Fitting a minibinder to a Clostridia UPF0102 protein

A surface that mixes charged, polar and greasy groups poses an awkward chemical problem. A binder gains by covering exposed carbon, but each polar group it buries loses its water and needs a new partner. The site on the UPF0102 protein SAMN02745178_01131, from Clostridia, is such a surface, spread over a helix and the neighboring strands and loops. All the structures here are modeled, so every effect on binding is a prediction, not a measurement.

The target sequence is: MTDVGRTGEAVAAKYYQQRGWLLLNHNYRTRLGELDLILYKENTLVFAEVKTRTGAMLDRPAAAVDARKQNRLILAAQQYLQHSPYRDAAIRFDVVEVTPAARGWQVHCIPGAFEC

The starting minibinder, 94 residues long, is: ETERIEVTQEFTFEYGGKEVTLMVIEDDKTRTIYLFFENPDEELVRKVIKILKKFGTWKVEENDDKGMIAQVTFKDKKDAERTVKLIKKFFKKQ

Computed backbone of the complex, before any changes:
Amino acid sequence: MTDVGRTGEAVAAKYYQQRGWLLLNHNYRTRLGELDLILYKENTLVFAEVKTRTGAMLDRPAAAVDARKQNRLILAAQQYLQHSPYRDAAIRFDVVEVTPAARGWQVHCIPGAFEC
Amino acid sequence: ETERIEVTQEFTFEYGGKEVTLMVIEDDKTRTIYLFFENPDEELVRKVIKILKKFGTWKVEENDDKGMIAQVTFKDKKDAERTVKLIKKFFKKQ
């Protein structure tokens, strides 16, 4: 059974794939936080937080990634990097909003949504 | 920035008592078939992927010891459609 979050992550992964990004991992979990997508292109690692909004959630204001969540994502990214062959790459954190469209899904990527 | 991406097909199968979801996701240039293995028996996933590699170059990503994702991308819509039919036939036989 695919839930809405899984669908949004797959849609976001396709968005990046079409732009030449290599998907290195998804749903990377640590004790401190979870990284939705980990992507690589041209000596840059992107950690993308995917926000899927459907139904009743569409009536809510777009939620920012608050400071506590940002810190958890940064710590999870640091853990990923300890064992990654890409640990010397530039680091970027994206927020990717996925919402329904008349056909399919709309993807709105906010590159570099926050910094370490 | 903003792009329209469509989920054109979605199917759920059982294999060895485990759930497998197939999704076809496309934009105007390519089609990607994703297989999501929920709660996988790792041996069964590897067996399935070994068989499916006969039908394209599949990439397998692990998200942890609880889930796996396999994917293949085609430019030609007919190649993707043929591959989906073969996958459905395979899981239907099981």
């Amino acid at each position: 059974m695919t839930d809405v979050g899984r669908t949004g992550e797959a849609v976001a992964a396709k968005y990046y794939q079409q732009r030449g990004w290599l998907l290195l991992n998804h749903n990377y979990r640590t004790r401190l936080g979870e990284l939705d997508l980990i992507l690589y292109k041209e000596n840059t690692l992107v950690f993308a937080e995917v926000k899927t909004r459907t139904g009743a959630m569409l009536d809510r204001p777009a939620a920012a990634v608050d400071a506590r969540k940002q810190n958890r994502l940064i710590l999870a990214a640091q853990q990923y990097l300890q064992h990654s062959p890409y640990r010397d790459a530039a680091i970027r954190f994206d927020v990717v909003e996925v919402t329904p469209a008349a056909r399919g899904w709309q993807v709105h990527c906010i590159p570099g949504a926050f910094e370490c | 920035e903003t792009e329209r991406i469509e989920v054109t097909q979605e199917f759920t199968f059982e294999y060895g008592g485990k759930e497998v979801t197939l999704m076809v996701i496309e934009d105007d240039k390519t089609r990607t078939i994703y297989l999501f293995f929920e709660n996988p028996d790792e041996e069964l996933v590897r067996k399935v992927i070994k068989i499916l590699k006969k039908f394209g170059t599949w990439k397998v990503e692990e998200n942890d010891d609880k889930g796996m994702i396999a994917q293949v991308t085609f430019k030609d819509k007919k190649d993707a459609e043929r591959t989906v039919k073969l996958i459905k036939k395979f899981f239907k036989k099981q």

Every swap is in the binder. Each mutant is built from, and compared with, the current lead, meaning the best design so far.

What happens when E19V, E26W and T30E go in together? The mutant comes out far behind in the prediction and is dropped. Binder E19 originally hydrogen bonds to the backbone of target M1, T30 bonds to target K14 and Q18, and E26 grazes that same lysine. The mutant has no reliable modeled placement, so the damage cannot be traced to one swap.

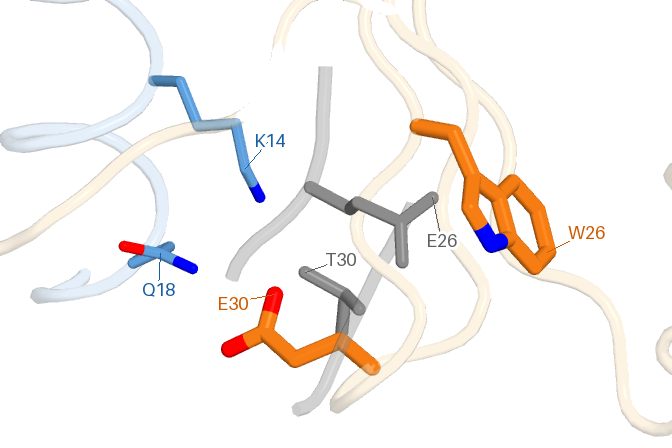
T30E and E26W are shown with old side chains in gray, new ones in orange, and target K14 and Q18 in blue. Dashes in these pictures mark polar contacts in a single prediction; only those that persist from model to model count as bonds in the text.

How does T2V fare alongside M23T? Predicted binding is much weaker. Binder T2 only brushes target V107 and H108, while M23 rests against T7 on the target helix. A short threonine may fail to cover the helix as methionine does, though the new complex is too uncertain to check.

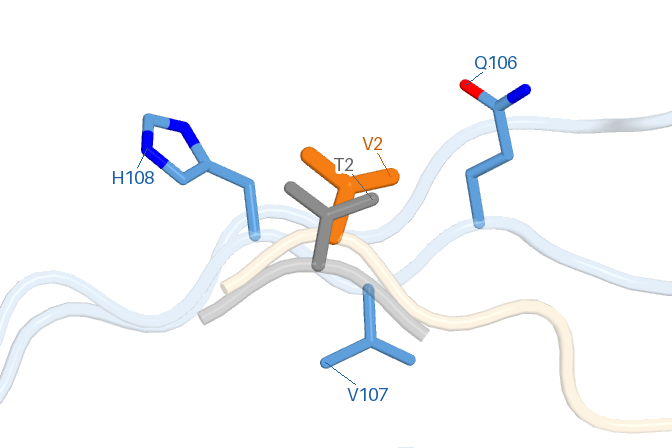
T2V is shown beside target Q106, V107 and H108.

What about D27Y with E62T? This pair comes out behind in the prediction. In the starting design, D27 lies against target Q18, and E62 scarcely reaches target N25. Both swaps remove a negative charge and one adds a bulky ring, but without a dependable pose the cause stays open.

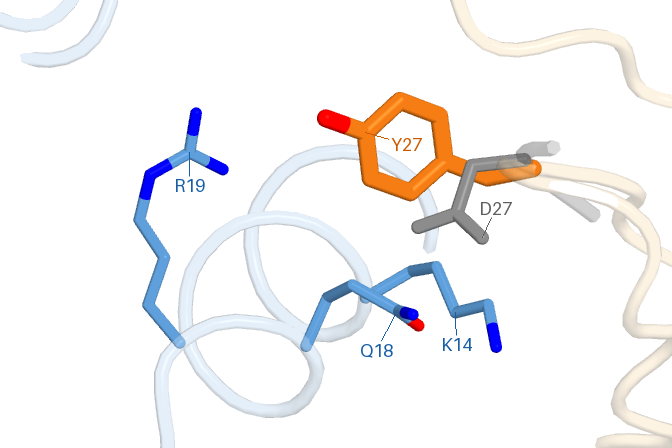
D27Y appears with target K14, Q18 and R19.

Do E3D and E26R change the picture? Predicted binding is far weaker, and the starting design remains the current lead. Binder E3 lies against target Y15, forms a salt bridge with target R19 and pairs its backbone with target V107. Aspartate shortens its reach, while E26R reverses a charge near target K14. Either could hurt, and no credible pose emerges to separate them.

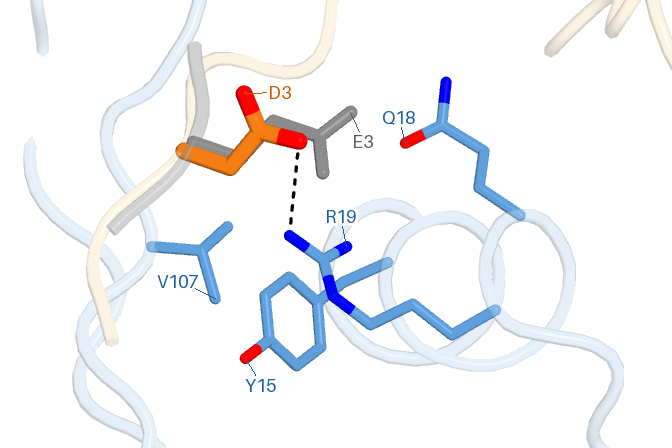
E3D is drawn among target Y15, Q18, R19 and V107.

What comes of pairing E3Q with R4L? The mutant comes out ahead in the prediction and becomes the current lead. Binder Q3 keeps the contacts with target Y15 and V107, trading the salt bridge for hydrogen bonds to target Q18 and R19. Binder L4 only skims the surface around target R103, so removing the arginine may ease repulsion between like charges. Elsewhere, binder D28 gains a bond to target Q18, and Y34 meets target R6 and A10. Neither swap can claim the gain alone.

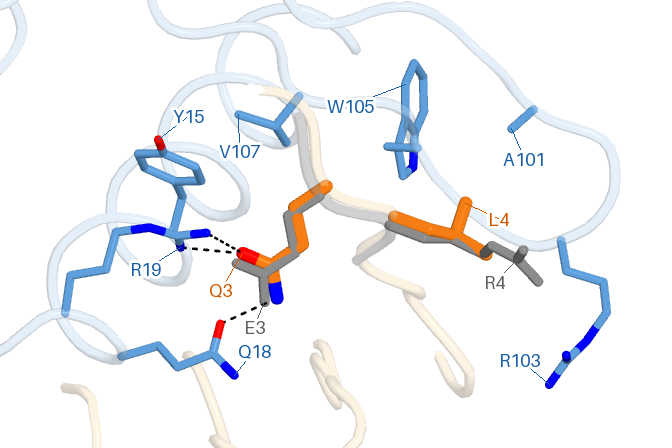
E3Q and R4L are shown with target Y15, Q18, R19, R103, W105 and V107.

How do three phenylalanines, M23F, I25F and Y34F, suit the site? Predicted binding is stronger, and all three carry forward. The binder shifts, with F23 adding target R6 and A10 to the methionine's contacts with target T2 and T7. F25 reaches target V11 as well as A10 and K14, and F34 leaves target R6 and A10 for A13 and Q17. Broad, nonpolar rings plausibly cover the small side chains of this helix well, offsetting the contacts that binder D27 and D28 lose with target Q18.

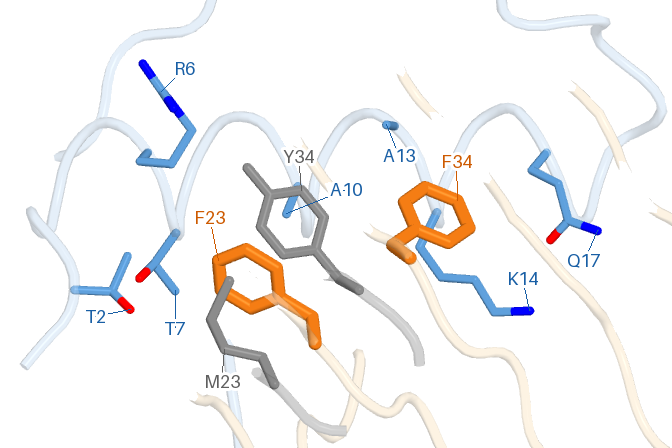
M23F and Y34F appear with target T2, R6, T7, A10, A13 and Q17.

What does L4W do by itself? It falls behind in the prediction, so leucine stays. Binder L4 now sits against target W105, whereas tryptophan makes only glancing contact with target A101, W105 and Q106. The larger ring apparently finds no snug place on this edge.

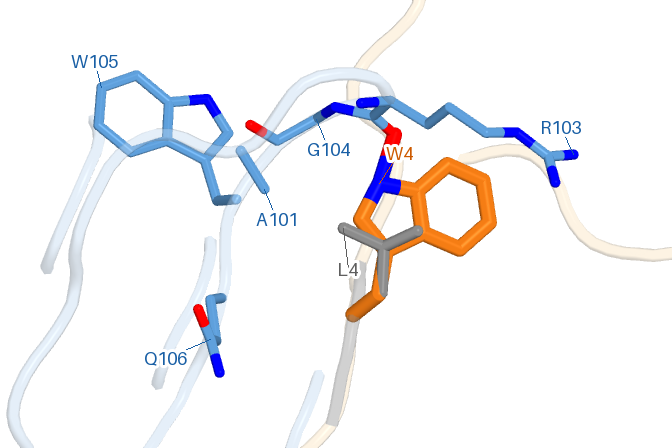
L4W is shown near target A101, R103, W105 and Q106.

Where do F25L, F36Y and Q71E leave the design? Predicted binding is weaker. Binder L25 and E71 keep their predecessors' partners, but Y36 holds on to target R6 and H26 while losing E9, A10 and A13. Its added hydroxyl may be unwelcome against the helix, although the smaller leucine or the new charge could also contribute.

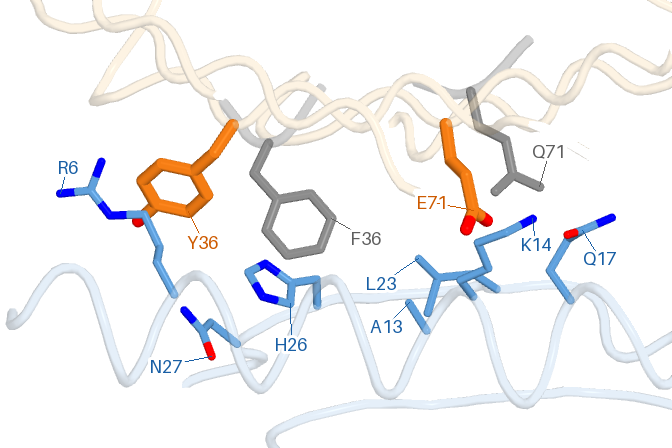
F36Y and Q71E are drawn with target R6, A13, Q17 and H26.

What follows from F23H plus E61M? The mutant lands far behind in the prediction, with no trustworthy pose. In the current lead, F23 covers target T2, R6, T7 and A10, and E61 touches target L22. A more polar histidine probably suits that stretch of helix poorly, but the loop swap may share the blame.

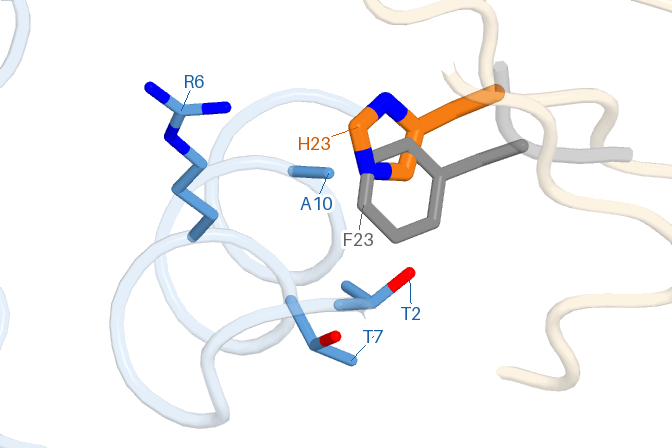
F23H appears beside target T2, R6, T7 and A10.

How does the single swap T21Y perform? Predicted binding is stronger, making this the current lead. Binder T21 touches target T2, while the longer tyrosine lies against target R6, and aromatic rings are good partners for arginine. Binder V7 also gains a backbone bond to target R103, and E10 a hydrogen bond to target W105, as some contacts near the binder's N terminus lapse. The benefit may therefore extend beyond the ring itself.

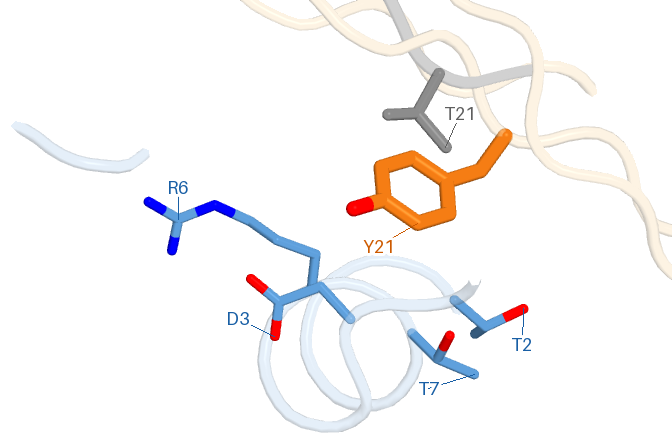
T21Y is shown with target T2, D3, R6 and T7.

What if F34V and F36M replace two neighboring rings? Predicted binding is much weaker, so both rings stay. Binder F34 leans on target K14, but valine finds no lasting partner. M36 retains target A10 and H26 while losing E9, and the whole binder shifts. These side chains seem less able to fill the space against the helix.

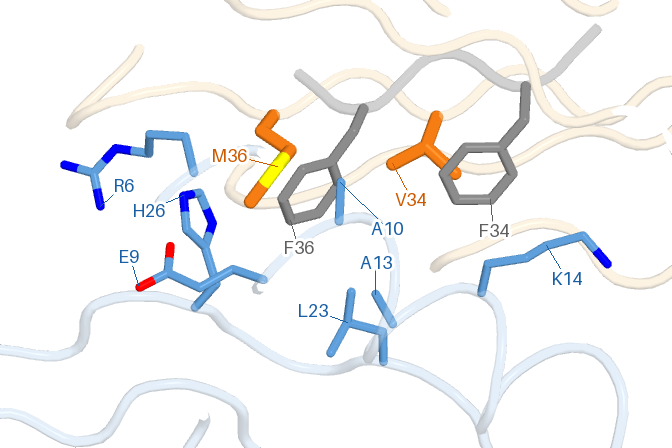
F34V and F36M are drawn with target E9, A10, K14 and H26.

How do E6D and E26Y work out? They come out far behind in the prediction. Binder E6 and E26 both form salt bridges with target R103 in the current lead. Shortening one acid and removing the other could loosen that hold, though the mutant's placement is too doubtful to confirm it.

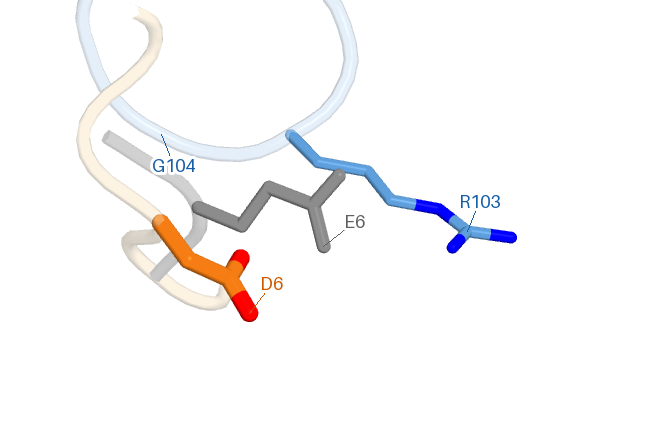
E6D appears next to target R103 and G104.

What does E61M do without F23H? It comes out behind in the prediction and is set aside. Binder E61, now in a salt bridge with target K14, gives way to a methionine against target L22 and L23. The bonds from binder V7 to target R103 and from E10 to target W105 also disappear. New greasy contact is evidently no guarantee of improvement, and it is unclear which change carries the cost.

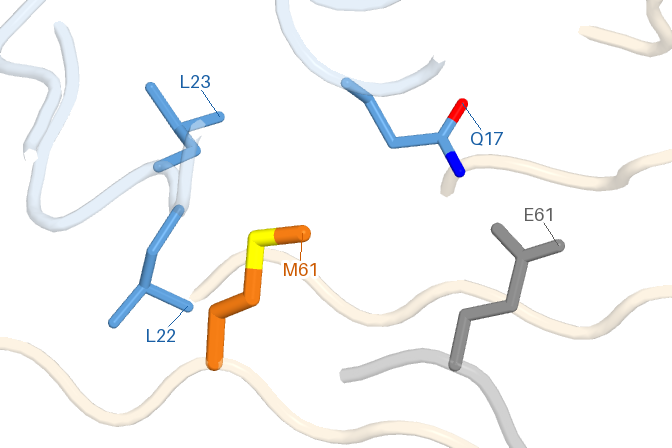
E61M is shown with target Q17, L22 and L23, with the old binder overlaid on the new pose.

And E61G, combined with T57K? This mutant comes out ahead in the prediction and takes over as the current lead. Binder position 57 has no stable target contact before or after, and G61 gives up the salt bridge to target K14, merely brushing target L23 and L24. The pose shifts, bringing binder I5 against target K14, F25 against target A10, and E10 into a hydrogen bond with target T7. Glycine's flexibility may let the binder settle differently, but its effect cannot be separated from that of T57K.

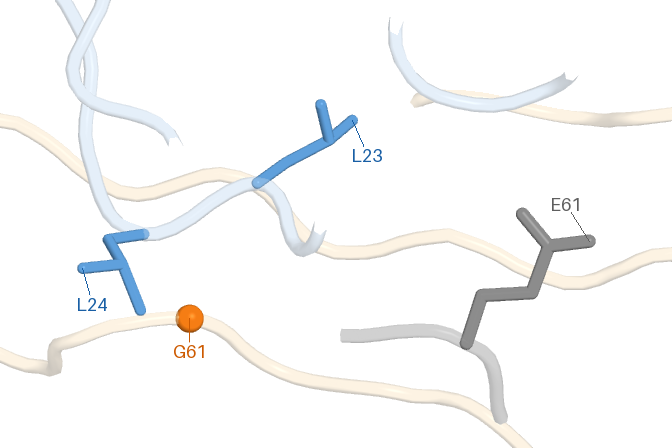
E61G is shown near target L23 and L24, with the old binder superimposed on the new pose.

What is the effect of E1D with Q3E? Predicted binding is about the same, and the current lead stands. Binder position 1 exchanges contact with target H108 for a hydrogen bond to target Y15 and a salt bridge to R19. Binder E3 bridges to that arginine too, and the backbone bonds to target C109 and V107 persist. The extra charge pairs may only repay the cost of displacing water.

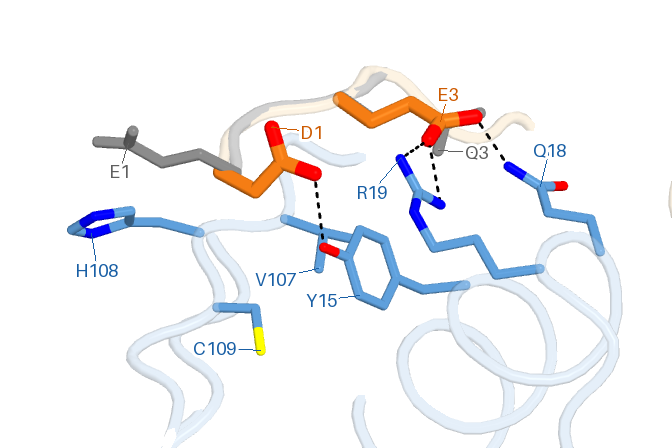
E1D and Q3E appear with target Y15, Q18, R19, V107, H108 and C109.

Does E1D behave differently alongside N63R? The prediction is again roughly level. Binder D1 trades target H108 for a hydrogen bond to target Y15 and keeps its backbone bond to target C109. Neither asparagine nor arginine at binder position 63 engages the target consistently, which may be why the added charge matters little.

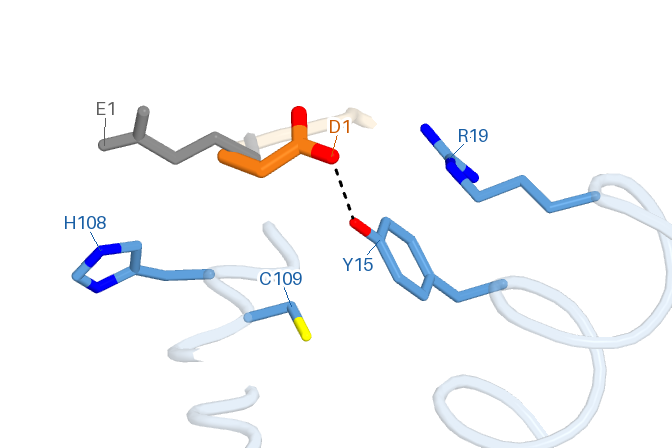
E1D is drawn with target Y15, R19, H108 and C109.

What about shortening two acids, with E1D and E38D? Predicted binding is essentially unchanged. Binder D1 keeps only its backbone bond to target C109. D38 loses the glutamate's packing against target R6 and its hydrogen bond to target N27, yet preserves the salt bridge to R6. Side-chain length seems to matter little at either position.

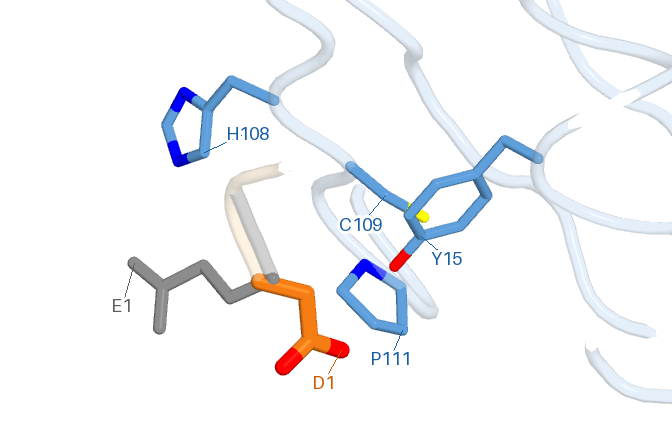
E1D is shown among target Y15, H108, C109 and P111.

How do the nonpolar loop swaps E6I, E62M and K66A fare? They finish about even in the prediction and are not kept. Binder I6 rests against target R103 in place of a salt bridge. M62 keeps the backbone bond to target L24 while moving from target Y80 to P85 and Y86. A66 still touches target Y28 but loses a bond to the backbone of target R29. New packing, along with new backbone bonds from binder G67, may balance the polar contacts lost.

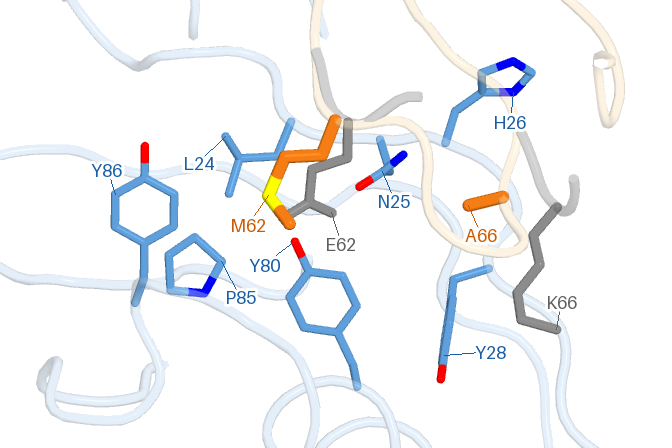
E62M and K66A appear with target L24, N25, Y28, Y80, P85 and Y86.

Does the shorter amide of Q3N make a difference? Predicted binding stays about the same, and glutamine is retained. Binder N3 loses target Y15 and Q18 but still bonds to target R19 and the backbone of V107. The backbone of binder T2 picks up bonds to target Q18 and R19, perhaps compensating.

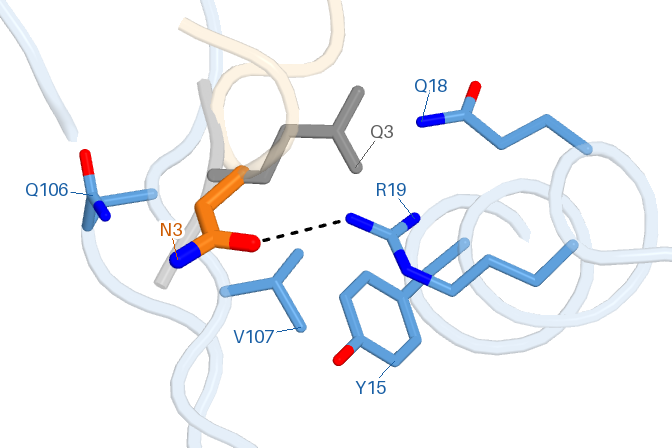
Q3N is drawn beside target Y15, Q18, R19 and V107.

The best design overall carries E3Q, R4L, T21Y, M23F, I25F, Y34F, T57K and E61G. Its predicted binding is far stronger than that of the starting design, and its interface is modeled with confidence.

Its sequence is: ETQLIEVTQEFTFEYGGKEVYLFVFEDDKTRTIFLFFENPDEELVRKVIKILKKFGKWKVGENDDKGMIAQVTFKDKKDAERTVKLIKKFFKKQ

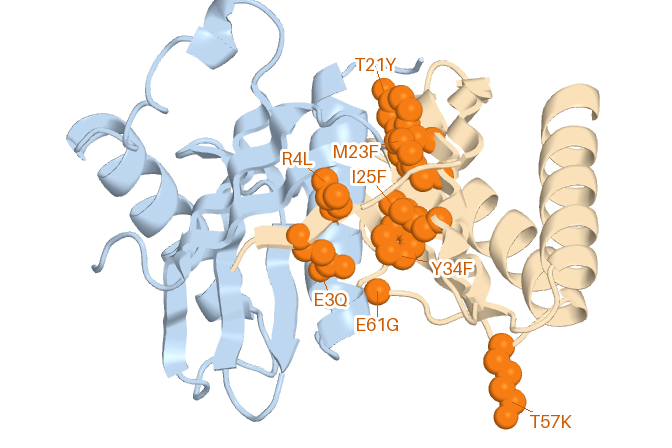
The whole final complex shows the target in pale blue, the binder in pale orange, and side chains that differ from the start as orange spheres.

The predictions favor, above all, an aromatic sheet laid across the target helix. Binder Y21 covers target T2 and R6, F23 covers target T7 and A10, and F25 covers target A10, V11 and K14. On the next strand, F34 meets target A13, K14, Q17 and L23, while F36 meets target E9, A10 and H26. Mutants that make these phenylalanines smaller or more polar all lose ground, though each carries several swaps.

They also favor backbone pairing on either side of this patch. Binder positions 1, 3 and 5 pair with target C109, V107 and W105, and binder position 62 pairs with target L24. Position 1 accepts either acid, position 3 accepts glutamine, asparagine or glutamate, and I5 supplies nonpolar packing. Leucine is preferred to tryptophan at position 4. Around the rim, either acid at binder position 38 can partner target R6, and the loop at position 61 does best with glycine, tested only together with K57.

The predictions argue against methionine at binder position 61 and counsel caution with E26, since every mutant replacing it falls far behind, always in company with other swaps. Extra salt bridges to target R19 and greasier loops bring no clear predicted gain, so the features to protect are the aromatic cover on the helix and the backbone bonds beside it.